# Editing a minibinder against a bacterial diguanylate cyclase

The target is a bacterial diguanylate cyclase, possibly just one domain of it.

Target sequence: MSKHQELLQELLYFSQSARTVDALMEQIVERLHATMTRYNWVGFYLIDKSTRDVLLLGPHVGSFEPLERVPLDQGLCGAAASLETTVLVNNVAEDPRYLAGSEMVKSEIVVPVLVKRLVYGEIDINSYFANTFTGEDQELIEGCARLVGAYLENTPDHKPGK

Starting binder: GVDLSPFRDIHEEYVRKLRALDRSDADGYEATYIEGDRALIALYPERYAGDREARKVQYAYIPALFLEYERLMAER

Backbone model:
Amino acid sequence: MSKHQELLQELLYFSQSARTVDALMEQIVERLHATMTRYNWVGFYLIDKSTRDVLLLGPHVGSFEPLERVPLDQGLCGAAASLETTVLVNNVAEDPRYLAGSEMVKSEIVVPVLVKRLVYGEIDINSYFANTFTGEDQELIEGCARLVGAYLENTPDHKPGK
Amino acid sequence: GVDLSPFRDIHEEYVRKLRALDRSDADGYEATYIEGDRALIALYPERYAGDREARKVQYAYIPALFLEYERLMAER
Repeated sequence: MSKHQELLQELLYFSQSARTVDALMEQIVERLHATMTRYNWVGFYLIDKSTRDVLLLGPHVGSFEPLERVPLDQGLCGAAASLETTVLVNNVAEDPRYLAGSEMVKSEIVVPVLVKRLVYGEIDINSYFANTFTGEDQELIEGCARLVGAYLENTPDHKPGK
Repeated sequence: GVDLSPFRDIHEEYVRKLRALDRSDADGYEATYIEGDRALIALYPERYAGDREARKVQYAYIPALFLEYERLMAER
């Protein structure tokens, strides 16, 4: 198995015993960042349930200070939420939708987390290297998004820190 | 109160390691940069949580290390 497949299986196993969705998301960002050396920043953005017009920074780790809030109509994060599908850009300088979190970012992938066909949030990964994200990377990150979605569907009243 | 010298010390250590590498060793440059980047990131967690000055110092040294890595890669 590739290291992508092994990591996804590890995270699947962890998801079965994670006590909160926040603990699952924290493990996902930590393990993705630790395993994939070119994932310079890994984080979740979660839809603000009260306004539903902004994504709020969730669990994250990486090499730059992230935006705390991203409007749903801006950036690659906004595009992924609006299209409800993966947005992968292997050279952000060539994509006018890109909202810079750091000048050094060259590639980005954003994968929505869907709960019963509604966008709950997304995984956002930024790399300082162009062309970082291959099909195997996309499959891994989409798998991670599905783990979070499945967790939330199976524990609908689960709240952070409870 | 928080001692911020570890950020400078790690940054200086990895700049020295990068500058000492054989110019032909592109994989060594990347691996050394990643190691330093991760060491700087690791300094922020519980020990410095909520400390705005520590965050500012951390986010000054992290981009500085990548820029030095890029400069050296371009010179080789």

All structures here are computer-generated, and every effect on binding is predicted from them rather than measured.

## I34A

Binder Ile34, in helix 2, rests against the target's Thr37. With alanine there, how would the binder fare relative to the starting design?

Likely far worse. Alanine still touches Thr37, and binder Tyr33 and Tyr59 gain contacts with the target's Asn40 and Ser63, but binder Arg38 loses a hydrogen bond to target His33. The small methyl group probably leaves space unfilled and lets neighboring residues shift.

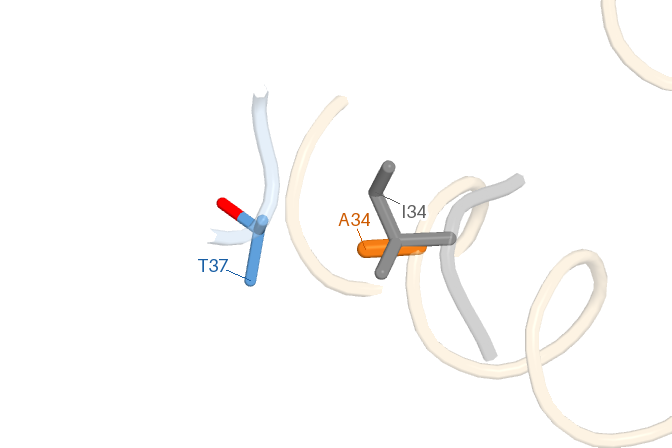
I34A beside target Thr37, with the old side chain gray, the new one orange and target residues blue. Dashes in these pictures mark polar contacts in a single prediction; a bond that most other predictions lack is treated as absent in the text.

## I34L

Leucine is the same size as binder Ile34, which lies against target Thr37, but branches farther from the backbone. Does I34L leave predicted affinity intact?

No, it drops. Leucine keeps the Thr37 contact, so the contacts alone do not explain the loss. Taken with the alanine mutant, it suggests that isoleucine's shape matters as well as its bulk.

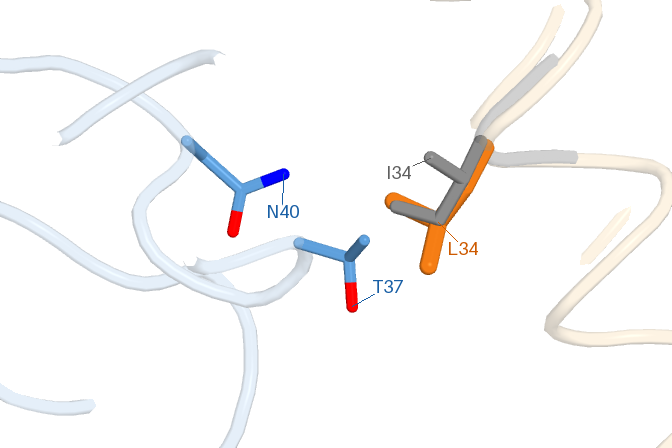
I34L with target Thr37 and Asn40.

## R38S

Binder Arg38, in helix 2, lies against target His33 and hydrogen-bonds to its side chain and to the backbone of His33 and Thr37. Is the prediction for R38S a gain, a loss or no change?

A large loss. Serine makes no lasting contact with the target. It can form hydrogen bonds, but is presumably too short to reach arginine's partners.

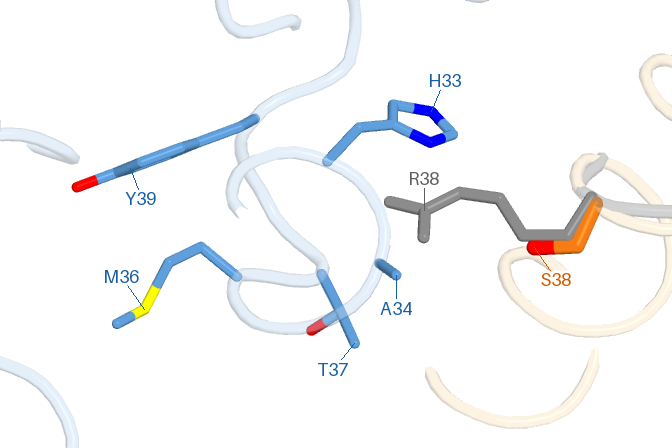
R38S with target His33, Ala34, Met36, Thr37 and Tyr39.

## D37W

Binder Asp37, in helix 2, hydrogen-bonds to the target's Ser63. Would you expect tryptophan here to help the binder engage the target?

No, it is predicted to hinder engagement severely. The mutant's placement on the target is too uncertain for its contacts to be described. A bulky ring system may simply be a poor substitute for a small, charged hydrogen-bond acceptor.

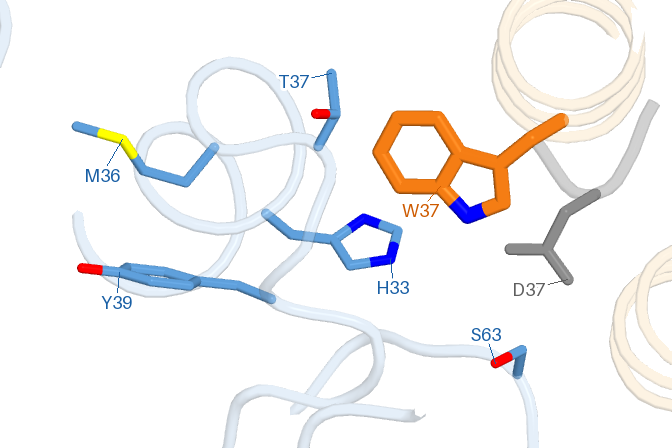
D37W with target His33, Met36, Thr37, Tyr39 and Ser63.

## R38N

Asparagine offers a short amide in place of binder Arg38, which bonds to the target around His33 and Thr37. How would this mutant compare with the current lead, still the starting design?

Its predicted binding is much weaker. Asparagine only grazes His33, and arginine's hydrogen bonds are gone. As with serine, polarity seems to be of little use without reach.

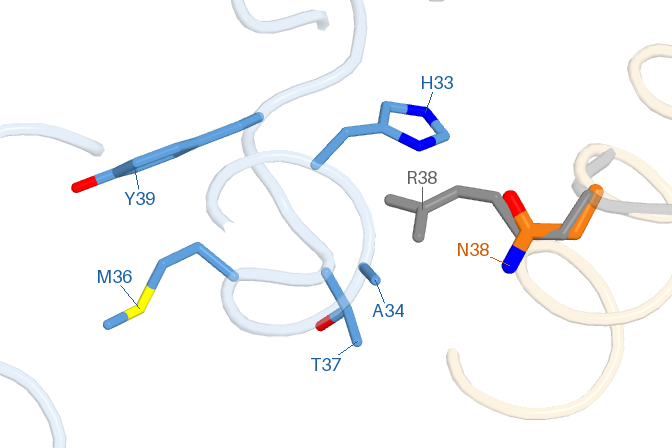
R38N with target His33, Ala34, Met36, Thr37 and Tyr39.

## Y59K

Binder Tyr59, in helix 3, sits against the target's Phe64 and Glu65. Does predicted affinity hold up with lysine in its place?

No, it falls. Lysine stays against Glu65 and forms a salt bridge with it, but loses Phe64. Elsewhere, binder Tyr33 and Ile41 pick up target Phe129 and Ser63. The broad aromatic ring is apparently worth more here than an exposed charge pair.

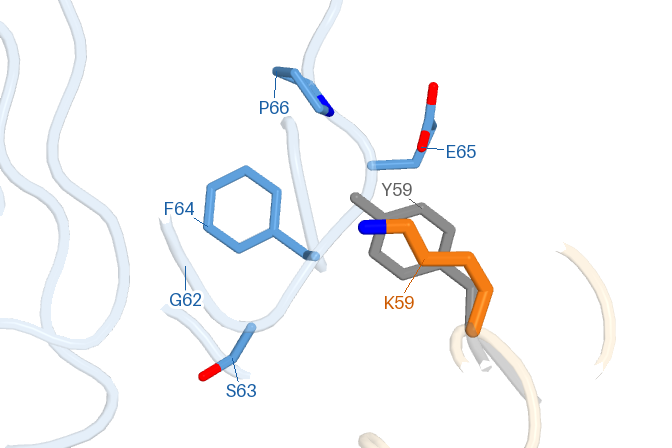
Y59K with the target stretch from Gly62 to Pro66.

## E30Q

Binder Glu30, in helix 2, forms a salt bridge with the target's own Arg38 and touches target Phe129. Should E30Q bring a gain, a loss or no change?

A predicted loss. Glutamine keeps the Phe129 contact, which binder Tyr33 now shares, but offers the target's arginine only a neutral hydrogen bond. Since the shape hardly changes, the missing negative charge is the likely cause.

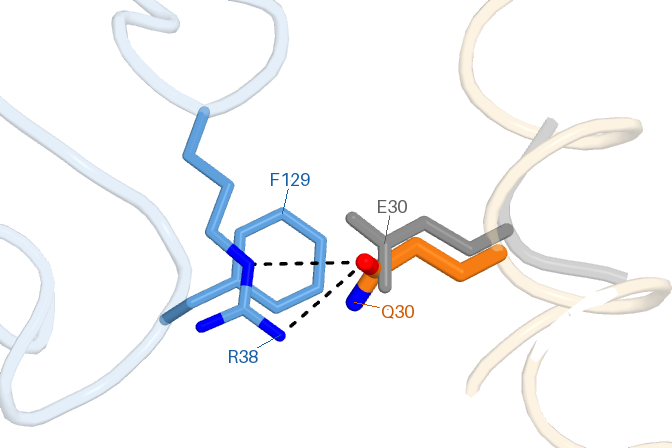
E30Q with target Arg38 and Phe129.

## D51N

Binder Asp51 lies in a loop and has no consistent contact with the target. Would you expect asparagine there to help binding?

Yes, it is predicted to help, and this mutant becomes the current lead. Asn51 also stays clear of the target, though binder Tyr33 gains a contact with target Phe129. That contact appeared in less favorable mutants too, so it is a weak explanation. Removing a negative charge could act indirectly, but the cause is unclear.

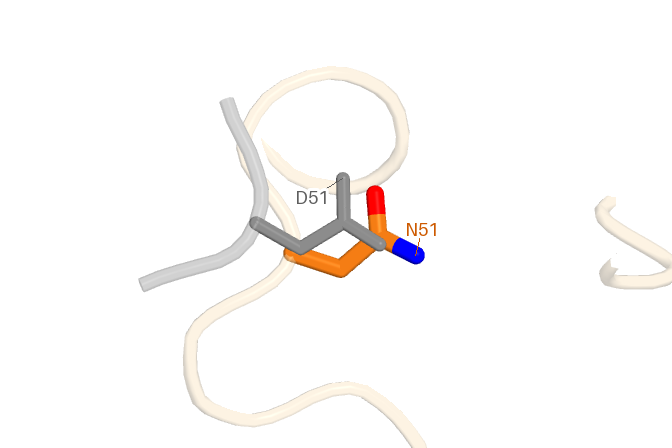
D51N, with no target residue near enough to be drawn.

## D37N

Asparagine preserves the shape of binder Asp37, the hydrogen-bond partner of target Ser63, while removing its charge. How would D37N fare against the current lead?

Likely far worse. The Ser63 bond survives, but neighboring binder Arg38 loses its bonds to the target's His33 side chain and the Met36 and Thr37 backbone, bonding to the Ala34 backbone instead. Aspartate's charge may help hold that arginine in position, a job tryptophan could not do either.

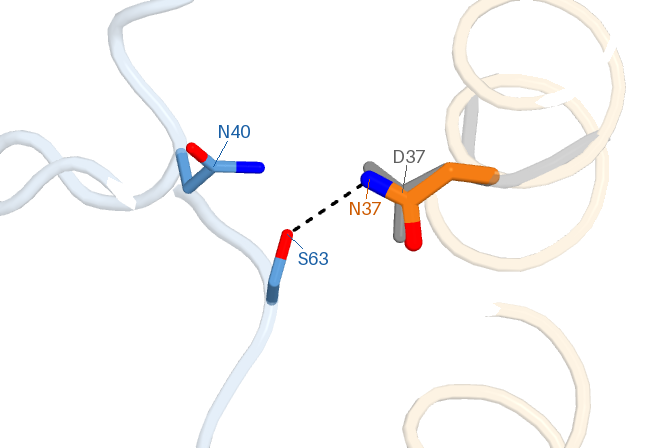
D37N with target Asn40 and Ser63.

## R38K

In the current lead, binder Arg38 lies against target His33 and bonds to its side chain and to the backbone of His33, Met36 and Thr37. Does lysine, also long and positive, leave affinity intact?

No, predicted affinity declines. Lysine keeps only the bond to the His33 backbone. Its amine probably cannot replace arginine's flat guanidinium group, which donates hydrogen bonds in several directions at once.

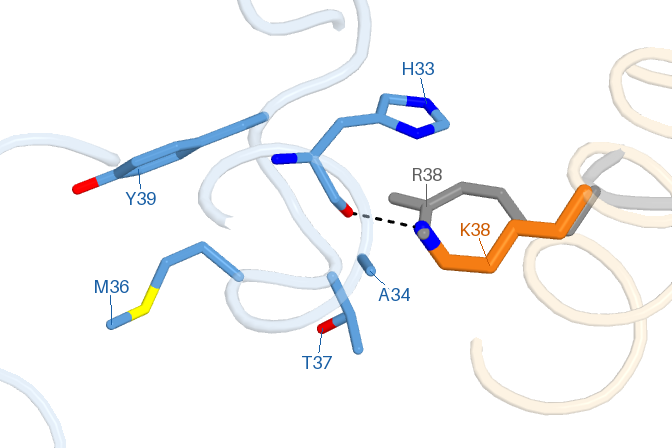
R38K with target His33, Ala34, Met36, Thr37 and Tyr39.

## Y69F

Binder Tyr69, in helix 3, leans on the target's Phe129. Gain, loss or no change from removing its hydroxyl with Y69F?

Essentially no change is predicted, and the current lead keeps tyrosine. Phenylalanine meets Phe129 too, which suggests that the ring makes the contact and the hydroxyl adds little.

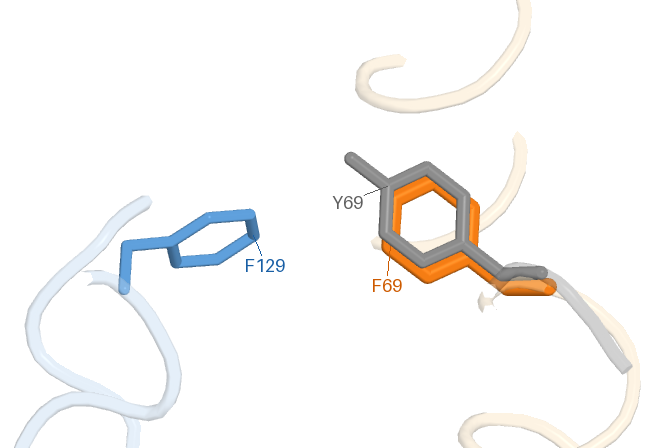
Y69F with target Phe129.

## R38F

Binder Arg38 both lies against target His33 and hydrogen-bonds to it and the nearby backbone. Would you expect a phenylalanine ring here to improve engagement?

No, it should hinder it, by prediction. The ring settles against target His33 and Ala34 but cannot make arginine's hydrogen bonds, and binder Tyr33 loses target Phe129. Like lysine, phenylalanine seems to do part of arginine's job, which may be why both cost less than serine or asparagine did.

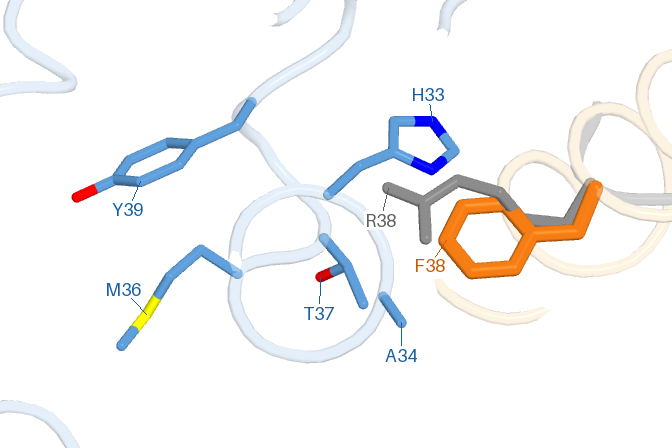
R38F with target His33, Ala34, Met36, Thr37 and Tyr39.

## I62S

Binder Ile62, in helix 3, touches the target's Ser63. Were the binder to carry serine instead, how would it compare with the current lead?

Likely better, so I62S joins D51N in the current lead. Serine still touches target Ser63. Binder Tyr33 trades target Phe129 for a hydrogen bond to Asn40, binder Lys56 forms a salt bridge with target Glu65, and binder Tyr59 reaches target Pro66. A smaller, polar side chain may let the helix settle more comfortably against this loop.

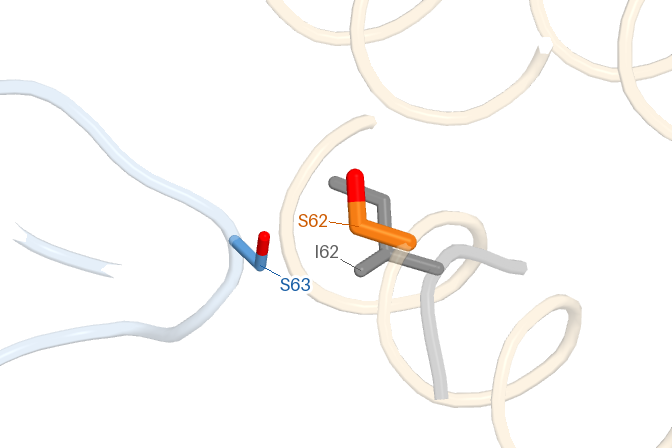
I62S with target Ser63.

## P63K

Binder Pro63, in helix 3, rests on the target's Met104. Does P63K leave predicted affinity where it was?

No, it actually rises, and P63K is carried forward with D51N and I62S. Lysine keeps the Met104 contact and adds a salt bridge to target Glu103, although binder Tyr59 loses target Pro66. Lysine plausibly suits the spot because its hydrocarbon stem can lie on methionine while its tip reaches the acid. Removing a proline may also steady the helix.

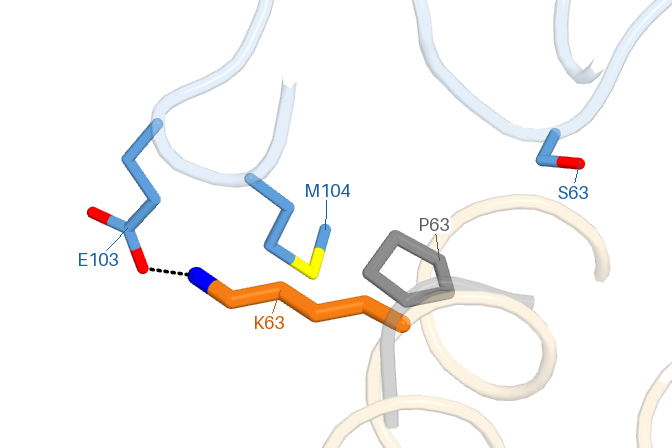
P63K with target Ser63, Glu103 and Met104.

## K56T

Binder Lys56, in helix 3, now has a salt bridge with the target's Glu65. Would K56T mean a gain, a loss or no change?

No real change in predicted binding, so lysine stays. Threonine gives up the bridge and finds no regular partner on the target. The bridge probably contributes little, as is common for charge pairs exposed to water.

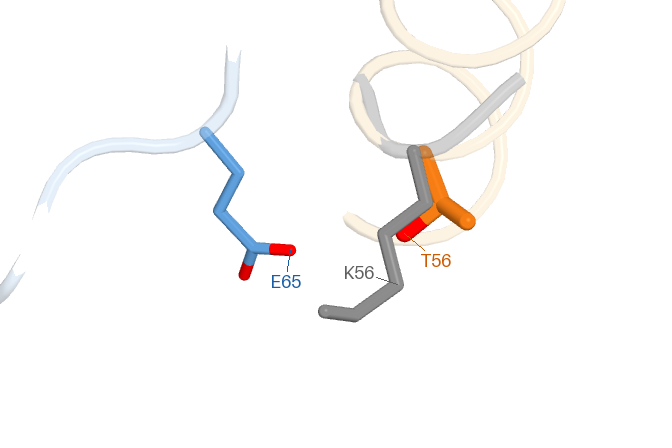
K56T with target Glu65.

## I41F

Binder Ile41, in helix 2, fits against the target's His33 and Gly62. Would you expect the larger phenylalanine to help the binder engage?

No, weaker binding is predicted. The ring keeps His33 but meets target Val61 in place of Gly62, while binder Tyr33 regains target Phe129. Isoleucine's compact shape may fit closer to the backbone that glycine leaves exposed.

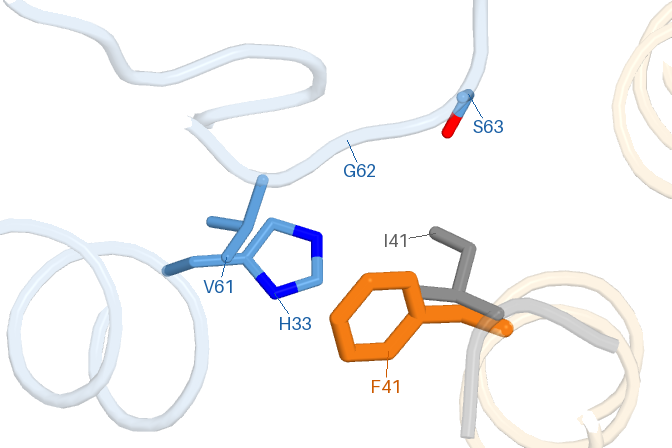
I41F with target His33, Val61, Gly62 and Ser63.

## K56E

This edit reverses the charge of binder Lys56, the salt-bridge partner of target Glu65. How would the mutant fare relative to the current lead?

Likely on par, and the edit is not kept. Glutamate makes no persistent contact with the target and may simply point away from Glu65. Together with threonine, it suggests that position 56 matters little to binding.

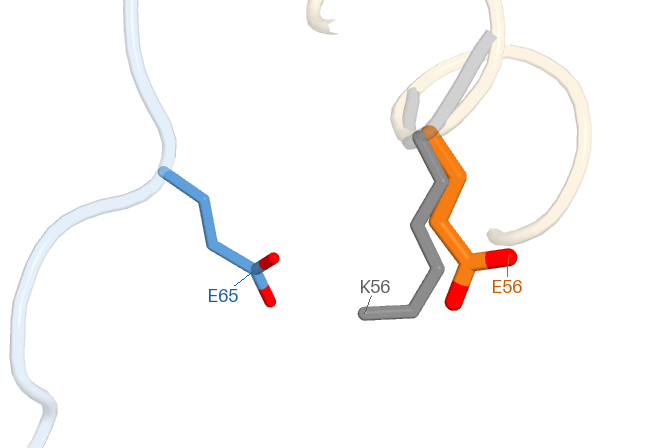
K56E with target Glu65.

## E70M

Binder Glu70, in helix 3, forms a salt bridge with the target's Lys106. Does E70M leave affinity intact?

Yes, predicted affinity is about the same, and the current lead retains glutamate. Methionine forms no stable contact to replace the bridge, so this charge pair also appears dispensable.

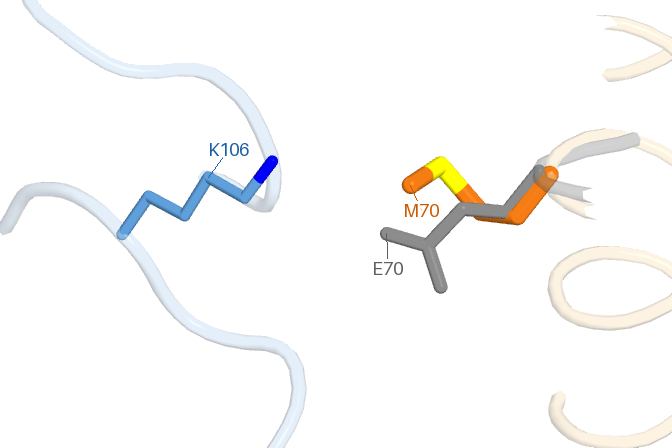
E70M with target Lys106.

## I41L

Leucine moves the branch point of binder Ile41, which touches target His33 and Gly62. Is a gain, a loss or no change expected from I41L?

A predicted loss. Leucine keeps Gly62 but loses His33, and binder Tyr33 no longer bonds to target Asn40. Phenylalanine and leucine each give up a different partner, suggesting that isoleucine has the shape to span both.

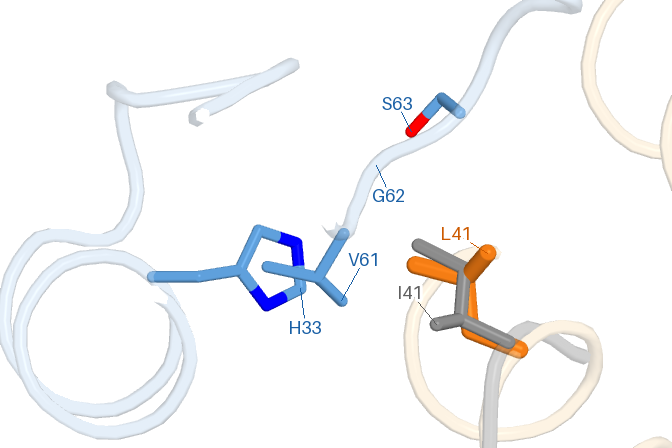
I41L with target His33, Val61, Gly62 and Ser63.

## The final design

The best design carries D51N, I62S and P63K. It is predicted to bind far better than the starting binder, and its interface is modelled with confidence.

Final binder: GVDLSPFRDIHEEYVRKLRALDRSDADGYEATYIEGDRALIALYPERYAGNREARKVQYAYSKALFLEYERLMAER

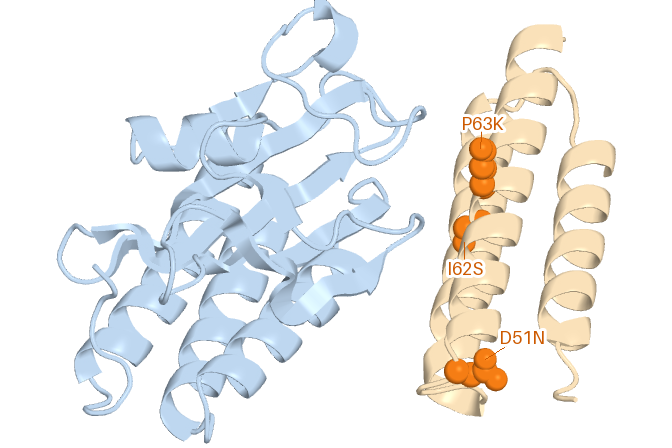
The final complex, with the target pale blue, the binder pale orange and the side chains that differ from the start as orange spheres.

## What this target wants from a binder

The predictions favor keeping the contact face of helix 2 as it is. Binder position 38 wants arginine, to hydrogen-bond with target His33 and the backbone through Thr37. Position 37 wants aspartate, facing target Ser63, and position 30 a negative charge, facing the target's Arg38. Isoleucine is preferred at 34, against target Thr37, and at 41, between target His33 and Gly62.

On helix 3, they favor tyrosine over lysine at 59, along target Phe64 and Glu65, a small polar serine at 62, and lysine at 63 to meet target Glu103 and Met104. Either tyrosine or phenylalanine serves at 69, and the salt bridges from 56 and 70 look optional. Binder Phe66, against target Met104 and Tyr128, goes untested. Asparagine is favored at loop position 51, for reasons the contacts do not reveal.

The edits to avoid are those that shorten binder Arg38, neutralize Asp37 or Glu30, put tryptophan at 37, or reshape Ile34 or Ile41. On this face, even conservative substitutions are predicted to weaken binding.